# Reading a minibinder's interface with a DUF6953 protein

The surface our binder covers combines the face of a helix, short stretches of strand and the loops beside them, mixing hydrophobic side chains with polar and acidic ones. It belongs to a DUF6953 family protein from Acinetobacter, and the sequence shown may be just one domain of that protein.

Target sequence: MIQALIARLTSHLAYYKLLNHEELIGILCIEYESAYVTINDQGNQVIDKKLLKAFKKITETTVVWDRAQRAWRLREEHDLVGSRMQ

The binder is a helical minibinder of 94 residues.

Starting design: SELTEEEIEELVEEGEVEVEEILARFLRRHKRNPKGRRIALAIYRGYRRSLGRARTAREKRRTVRSFFLLMHILYFQVGDKENAKRVLRVYIRS

Folding the sequences together gives this model.
């Protein structure tokens, strides 16, 4: 289940080049029946920690978080080595 | 497919009306769930703040769509699957 979802997110990145928070939540709601997302007491969405951990582990060398765009993207040659945060 | 500025403005106008209806329905249907009602009002307050800061039709559309997605999740979380599905359809069309 989580492995198939990680593959879906990776395909999104390969095609659209970016995966922001809203896009991730939309995929979880539309395609996965909101199984991996909740709303906290402050009215903010919370993504399942196991899903995030698995995604980060599988994409450790290929995907980075782009702070300026507030989105995941594919790692580029000029990115800082050994850092997921760019 | 690209949307014209006019199409975006129309979606925003329709969406703002839908926001009020979705909130009101949640509050009517879940009177005995004070936690759920507090969360719904928190979502609405965040929506109102973001809408007030939005400067373009595209920003307003993102704000309206964010409200729909959050309310979908909330409806699902409180076990109201029928309205969760209804709101998700609104989100998809918005």
């Amino acid at each position: 289940m989580i492995q198939a979802l990680i593959a879906r997110l990776t395909s999104h990145l390969a095609y659209y080049k970016l995966l922001n928070h809203e896009e991730l939540i939309g995929i979880l709601c539309i395609e996965y029946e909101s199984a991996y997302v909740t709303i906290n007491d402050q009215g903010n969405q919370v993504i399942d920690k196991k899903l995030l951990k698995a995604f980060k582990k599988i994409t450790e060398t290929t995907v980075v978080w782009d702070r300026a765009q507030r989105a995941w993207r594919l790692r580029e040659e000029h990115d800082l080595v050994g850092s997921r945060m760019q | 497919s690209e949307l014209t500025e006019e199409e975006i403005e129309e979606l925003v106008e329709e969406g703002e009306v839908e926001v009020e209806e979705i909130l009101a329905r949640f509050l009517r249907r879940h009177k005995r769930n004070p936690k759920g009602r507090r969360i719904a009002l928190a979502i609405y307050r965040g929506y109102r703040r973001s809408l007030g800061r939005a400067r373009t039709a595209r920003e307003k559309r993102r704000t309206v769509r964010s409200f729909f997605l959050l309310m979908h999740i909330l409806y699902f979380q409180v076990g109201d699957k029928e309205n969760a599905k209804r709101v998700l359809r609104v989100y998809i069309r918005s």

Every structure here is computed, and every effect on binding is a judgment drawn from a predicted interface, not a measurement. Each mutant is built on the best design so far, the baseline, and compared with it.

## 1. Q77L

What is the predicted verdict on Q77L? Strongly detrimental. In the baseline, Q77 on the binder's helix 3 hydrogen-bonds to the backbone of target I39, in a strand. Leucine has no polar group to make that bond, which may be why the mutant finds no dependable placement on the target.

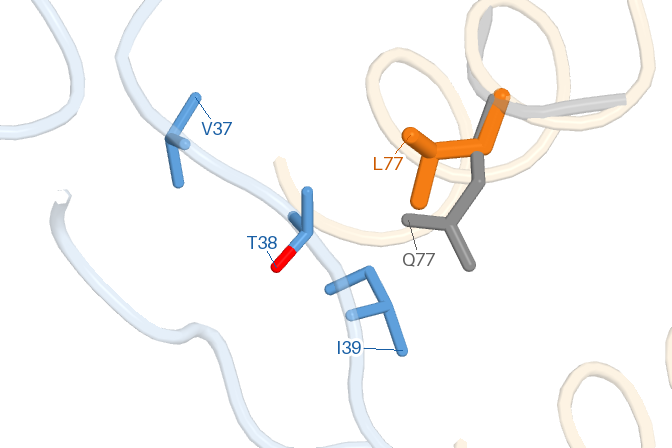
Q77L laid onto the baseline's pose near target V37, T38 and I39, with the old side chain gray, the new one orange and target residues blue. Dashes in these pictures mark polar contacts in a single prediction; the text follows the consensus of the predictions, so the two can differ.

## 2. F76R/L88F

If the baseline acquires F76R/L88F, which way does predicted binding move? Sharply downward. Binder F76, on helix 3, rests against target S34, while L88, on helix 4, lies against target C29 and I30. The mutant puts a charge at the first site and a bulky ring at the second, and its docking becomes uncertain. Either substitution could be responsible.

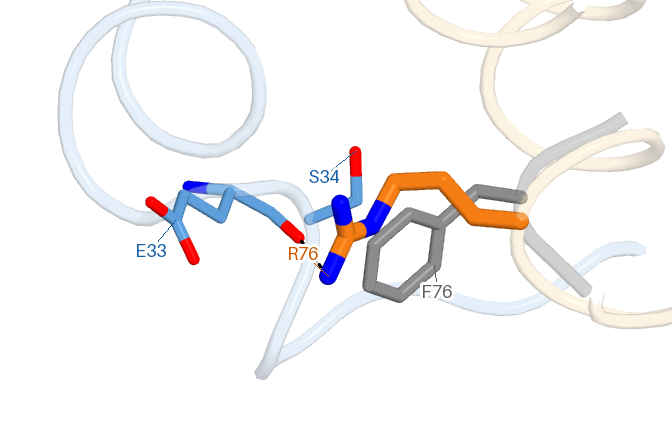
F76R beside target E33 and S34.

## 3. Q77N

Is the Q77N mutant predicted to outperform the baseline? No, it falls far short. Asparagine keeps glutamine's amide but is one carbon shorter, and no reliable complex emerges. The amide probably needs its full reach to meet the backbone of target I39.

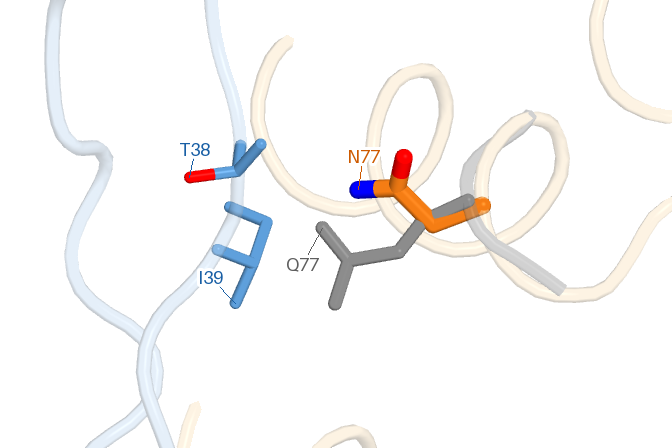
Q77N near target T38 and I39.

## 4. K35N/Q77T

Is the modelled interaction likely to be reinforced by K35N/Q77T? No, it is badly undermined. On binder helix 2, asparagine removes the charge that pairs K35 with target D41. Threonine, meanwhile, is a short replacement for the glutamine that reaches target I39. The mutant has no settled position, and the other substitutions at 77 suggest that Q77T could be enough to explain this.

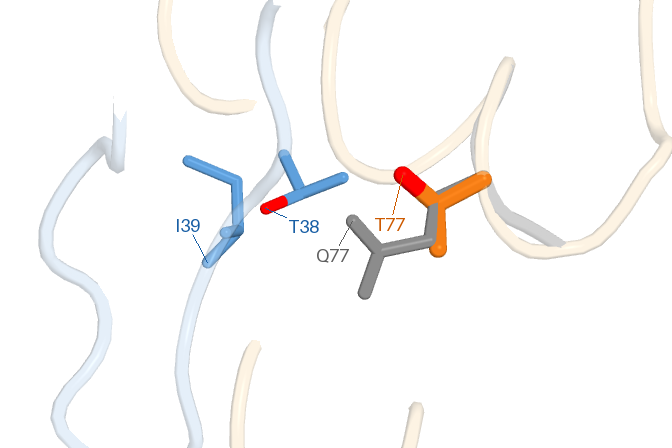
Q77T laid onto the baseline's pose near target T38 and I39.

## 5. A42S

What verdict do the predictions give A42S? Neutral. Binder A42, on helix 2, only grazes target Q42 and G43. Serine adds a hydrogen bond to the backbone of target Q42, while contact between the binder's I39 and the target's I39 disappears. The gain and loss may cancel, and the baseline stays.

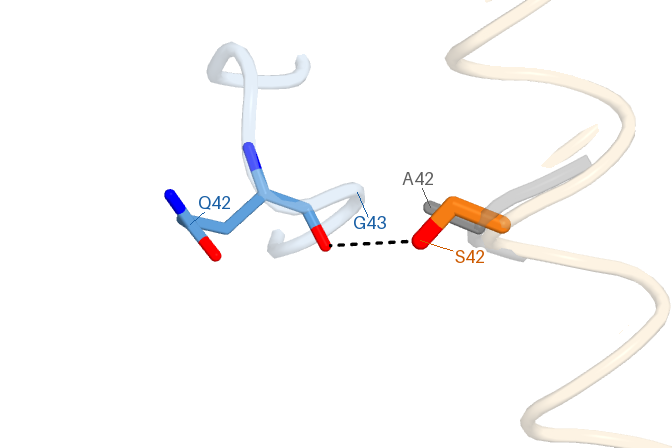
A42S beside target Q42 and G43.

## 6. I73V

Suppose the baseline takes on I73V: where does computed binding go? Downward. Binder I73, on helix 3, bridges C29 in the target's helix and V37, T38 and I39 in its strand. Valine, a methyl group smaller, keeps the strand contacts but no longer reaches C29. Filling the space between helix and strand appears to matter.

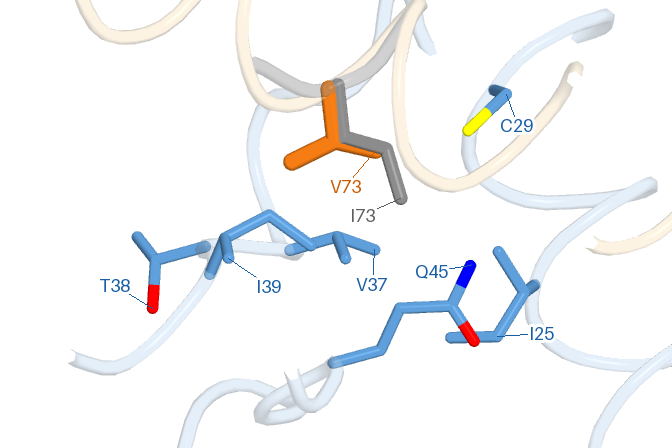
I73V among target I25, C29, V37, T38, I39 and Q45.

## 7. F76D

Should we expect F76D to bind better than the baseline? No, it is predicted to do far worse. A small, negative side chain replaces the ring that lay against target S34, and the binder cannot be placed with any assurance. Losing hydrophobic surface and bringing a like charge near target E33 are both plausible causes.

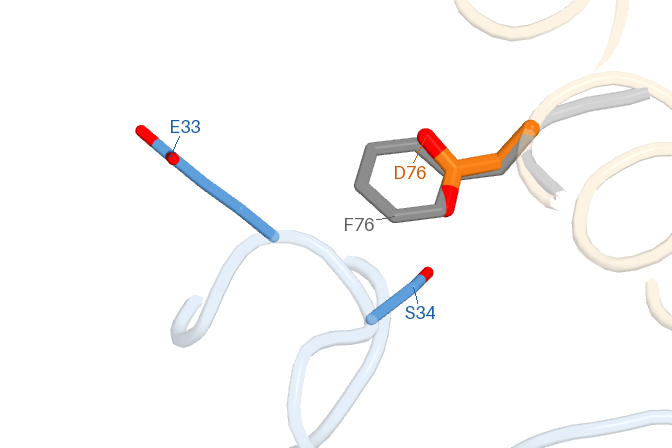
F76D laid onto the baseline's pose beside target E33 and S34.

## 8. V17E

Is V17E likely to strengthen the predicted interaction? No, it leaves it much as it is. Position 17 is on binder helix 1, and neither valine nor glutamate keeps in touch with the target. The new charge seems to be tolerated away from the interface, but it is not carried forward.

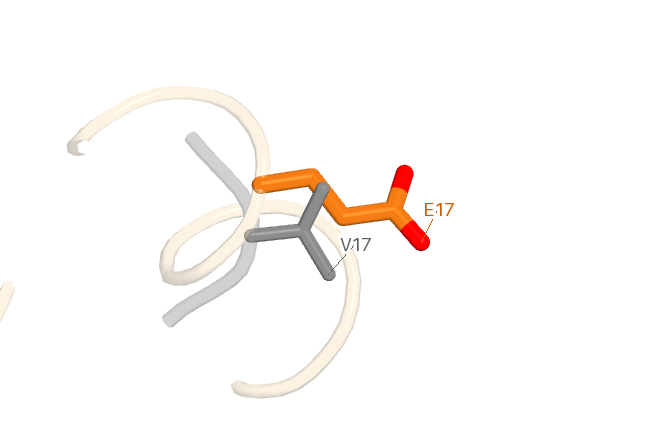
V17E, with no target residue close enough to be drawn.

## 9. A42L/L88N

And the computed verdict on A42L/L88N? Heavily detrimental. Leucine adds bulk where binder A42 skims target Q42 and G43, and asparagine puts a polar amide where binder L88 meets target C29 and I30. The model offers no trustworthy arrangement of the chains. An amide seems a poor match for that hydrophobic patch, but the two effects cannot be separated.

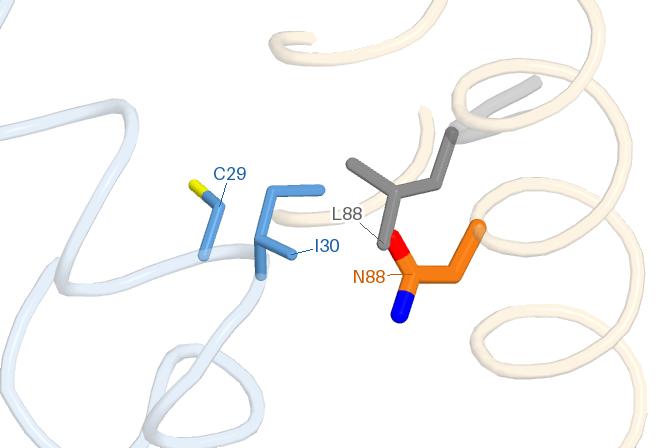
L88N near target C29 and I30.

## 10. F76L/L88G

With F76L/L88G in the baseline, which direction would predicted binding take? Steeply downward. The binder's ring beside target S34 becomes a smaller aliphatic group, and the side chain facing target C29 and I30 vanishes. Docking is left unresolved. Glycine can both leave a cavity and loosen a helix, though this mutant alone cannot assign the blame.

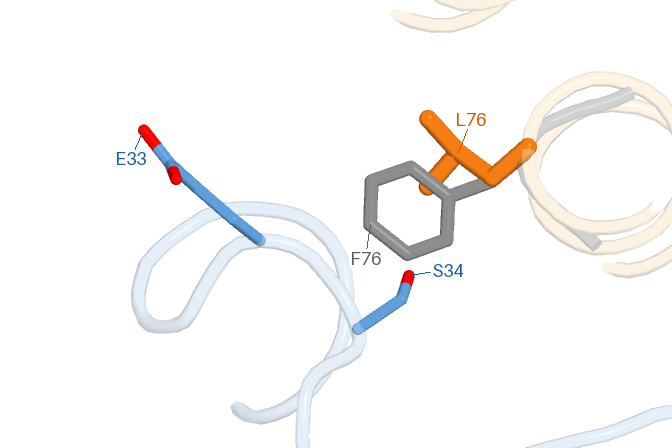
F76L beside target E33 and S34.

## 11. Q77E

Does Q77E beat the baseline in predicted binding? No, it underperforms by a wide margin and yields no convincing complex. Glutamate has nearly glutamine's shape, but it is charged and cannot ordinarily donate a hydrogen bond. Taken with Q77N, this suggests that the backbone of target I39 needs a donor held at the proper distance.

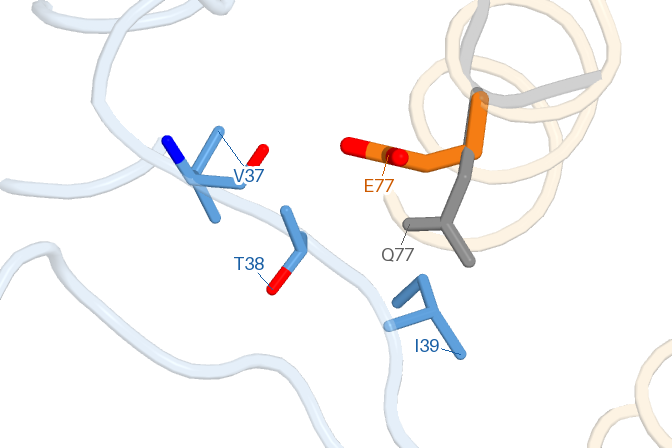
Q77E laid onto the baseline's pose near target V37, T38 and I39.

## 12. R65N/Q77L

Is the computed interaction likely to gain from R65N/Q77L? No, it suffers greatly. Binder R65, on helix 3, has no persistent target contact in the baseline, whereas Q77 bonds to the backbone of target I39. As with Q77L alone, the binder's placement is unreliable, so R65N provides no evident rescue.

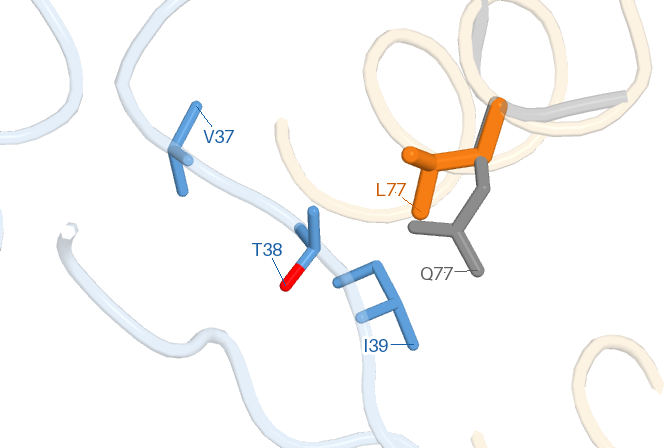
Q77L laid onto the baseline's pose near target V37, T38 and I39.

## 13. F76Y

How do the predictions judge F76Y? As neutral. Tyrosine keeps the binder's contact with target S34, extends it to E33, and hydrogen-bonds to the E33 backbone. The target's loop evidently accommodates the hydroxyl, yet extra contacts need not make a better design. The baseline is unchanged.

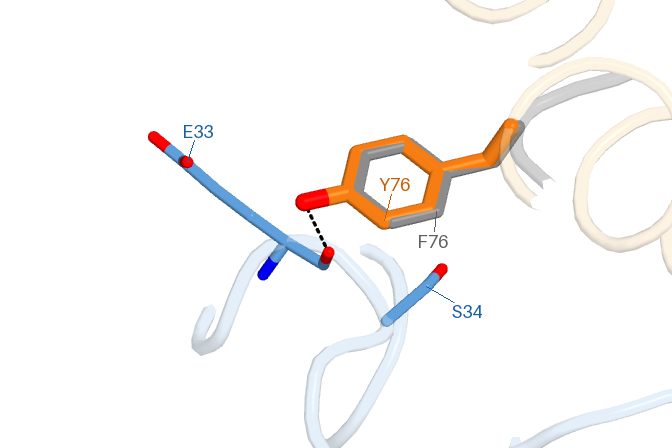
F76Y beside target E33 and S34.

## 14. R65L

If the baseline gains R65L, which way is binding expected to move? Downward. Neither arginine nor leucine at binder position 65 holds a lasting contact with the target, so contacts do not explain the drop. One possibility is the loss of longer-range attraction to the acidic target E22.

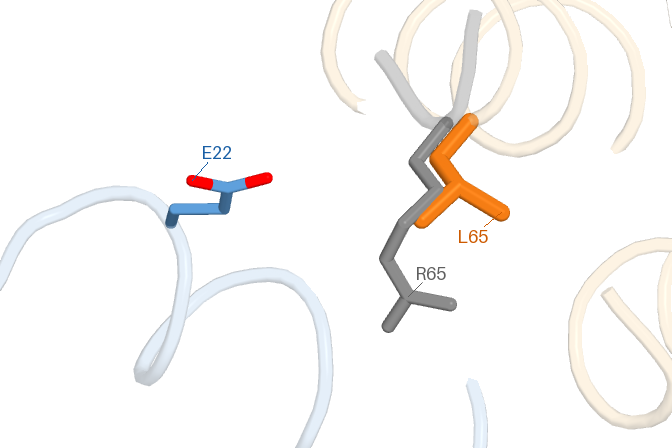
R65L near target E22.

## 15. F76L

Is F76L on its own predicted to outperform the baseline? Yes, by a wide margin, and it becomes the new baseline. Leucine only brushes target S34, so the benefit seems to arise elsewhere. Binder R65 now forms a salt bridge with target E22, and binder Y91, on helix 4, hydrogen-bonds to E22 and lies against target G26. Binder L88 leaves target C29 and I30, and the two chains' I39 residues part.

A smaller side chain that is still hydrophobic may let the binder settle differently against the target's helix. Mutant 10 differs from this one only by L88G, so the glycine accounts for that predicted collapse.

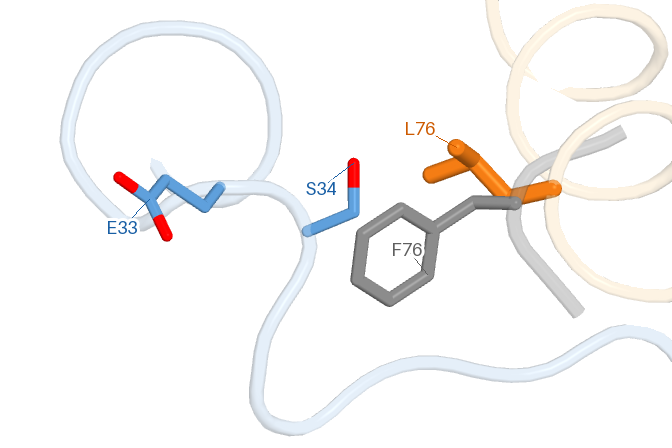
F76L beside target E33 and S34.

## 16. H72F

Is H72F likely to reinforce the modelled interaction? No, it severely undermines it. Binder H72, on helix 3, both leans on target C29 and hydrogen-bonds to target S34. Phenylalanine supplies a larger ring with no polar atoms, and the complex is no longer well defined. The lost bond, the added bulk or both may be the cause.

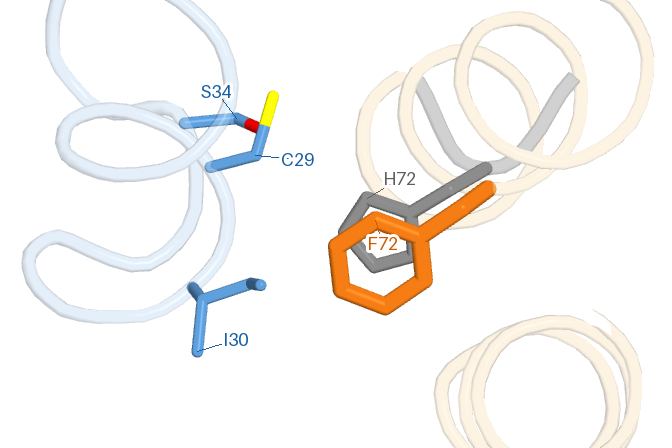
H72F near target C29, I30 and S34.

## 17. L70R

What is the predicted verdict on L70R? Beneficial, and it joins F76L in the baseline. Binder L70, on helix 3, sits against target I39 and Q45. Arginine preserves those contacts and adds hydrogen bonds to target N44 and the backbone of target G43. Its hydrocarbon stem can stand in for leucine while its tip reaches polar partners, which plausibly explains the gain.

Elsewhere, binder L88 returns to target C29 and I30, while binder R62, R65 and Y91 lose their contacts with target E22. The improvement comes despite those losses.

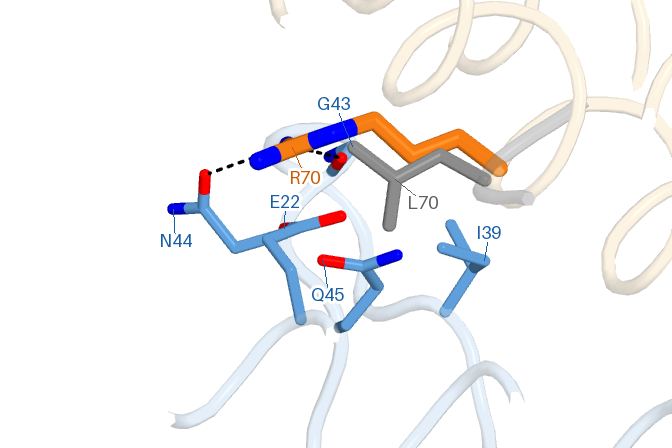
L70R with target E22, I39, G43, N44 and Q45.

## 18. A42K/L69S

Were the baseline to acquire A42K/L69S, where would computed binding go? Upward, and both substitutions are carried forward. Binder A42 makes only glancing contact with target Q42, but lysine lies along that residue and hydrogen-bonds to it and to the backbone of target D41. A long, positive side chain seems well suited to this polar, acidic loop.

On binder helix 3, L69S trades hydrophobic contact with target I25, G26 and C29 for a hydrogen bond to target Q45. Binder R62 also regains target E22, with a salt bridge, and binder Y91 meets target G26. Since the substitutions arrive together, neither can claim the credit alone.

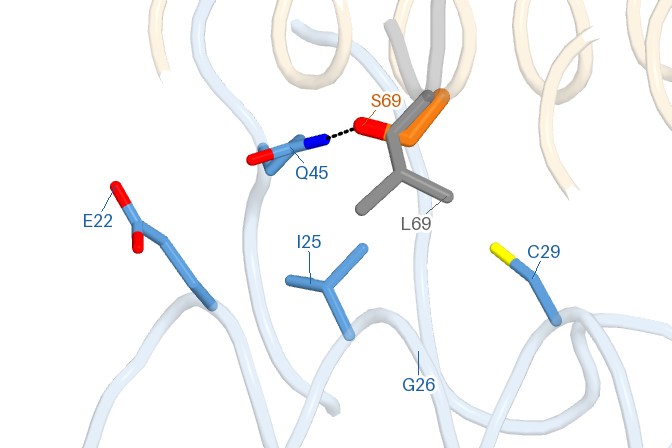
L69S among target E22, I25, G26, C29 and Q45.

## 19. K35L/R62K

Does the K35L/R62K mutant outperform the baseline in the predictions? No, they perform alike, and the baseline stays. Leucine at binder position 35 gives up the salt bridge to target D41 and hardly reaches that residue. Lysine at 62, on helix 3, keeps both the close contact and the salt bridge with target E22. The bridge to D41 thus seems dispensable here, unless R62K masks a cost.

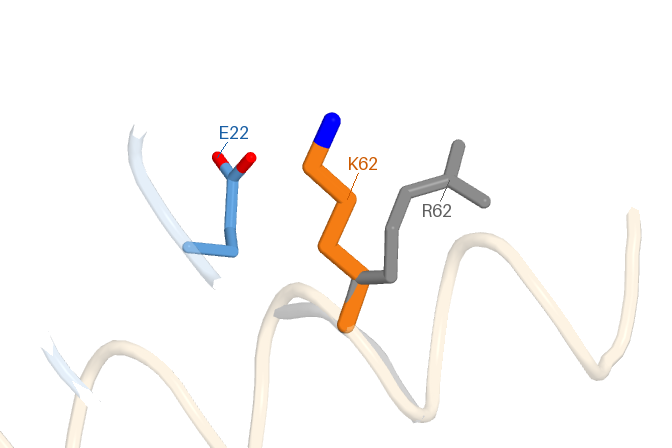
R62K beside target E22.

## What this target wants from a binder

The best design overall is mutant 18, which carries A42K/L69S/L70R/F76L. Its interface is modelled with confidence, and its predicted binding is far better than the starting design's.

Final design: SELTEEEIEELVEEGEVEVEEILARFLRRHKRNPKGRRIALKIYRGYRRSLGRARTAREKRRTVRSFFSRMHILYLQVGDKENAKRVLRVYIRS

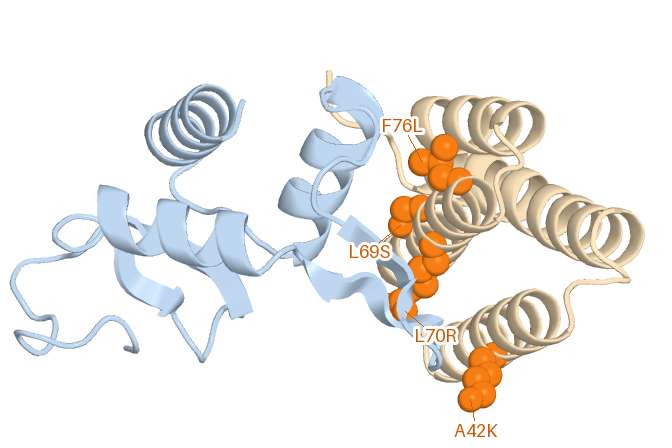
The final complex, with the target pale blue, the binder pale orange and the side chains that differ from the start as orange spheres.

The predictions favor an interface centred on binder helix 3. They favor glutamine at 77 for the backbone of target I39, histidine at 72 for target C29 and S34, and isoleucine at 73 to span the target's helix and strand. At 76 they prefer leucine to an aromatic ring, and at 70 an arginine that covers target I39 while bonding to G43 and N44.

Around that centre, they favor binder K42 and S69 as a pair, facing the target's D41–Q42 loop and Q45 respectively. Arginine or lysine at 62 can pair with target E22. On helix 4, binder L88, Y91 and I92 provide hydrophobic cover for target G26, C29 and I30.

The predictions argue against shortening Q77 or removing its hydrogen-bond donor, and against phenylalanine at 72, valine at 73, aspartate at 76 and glycine at 88. Leucine at 65 is also disfavored, as tested on the starting design. A new hydrogen bond is no guarantee of progress, as A42S and F76Y show, and whether any of these designs really binds remains for experiment to establish.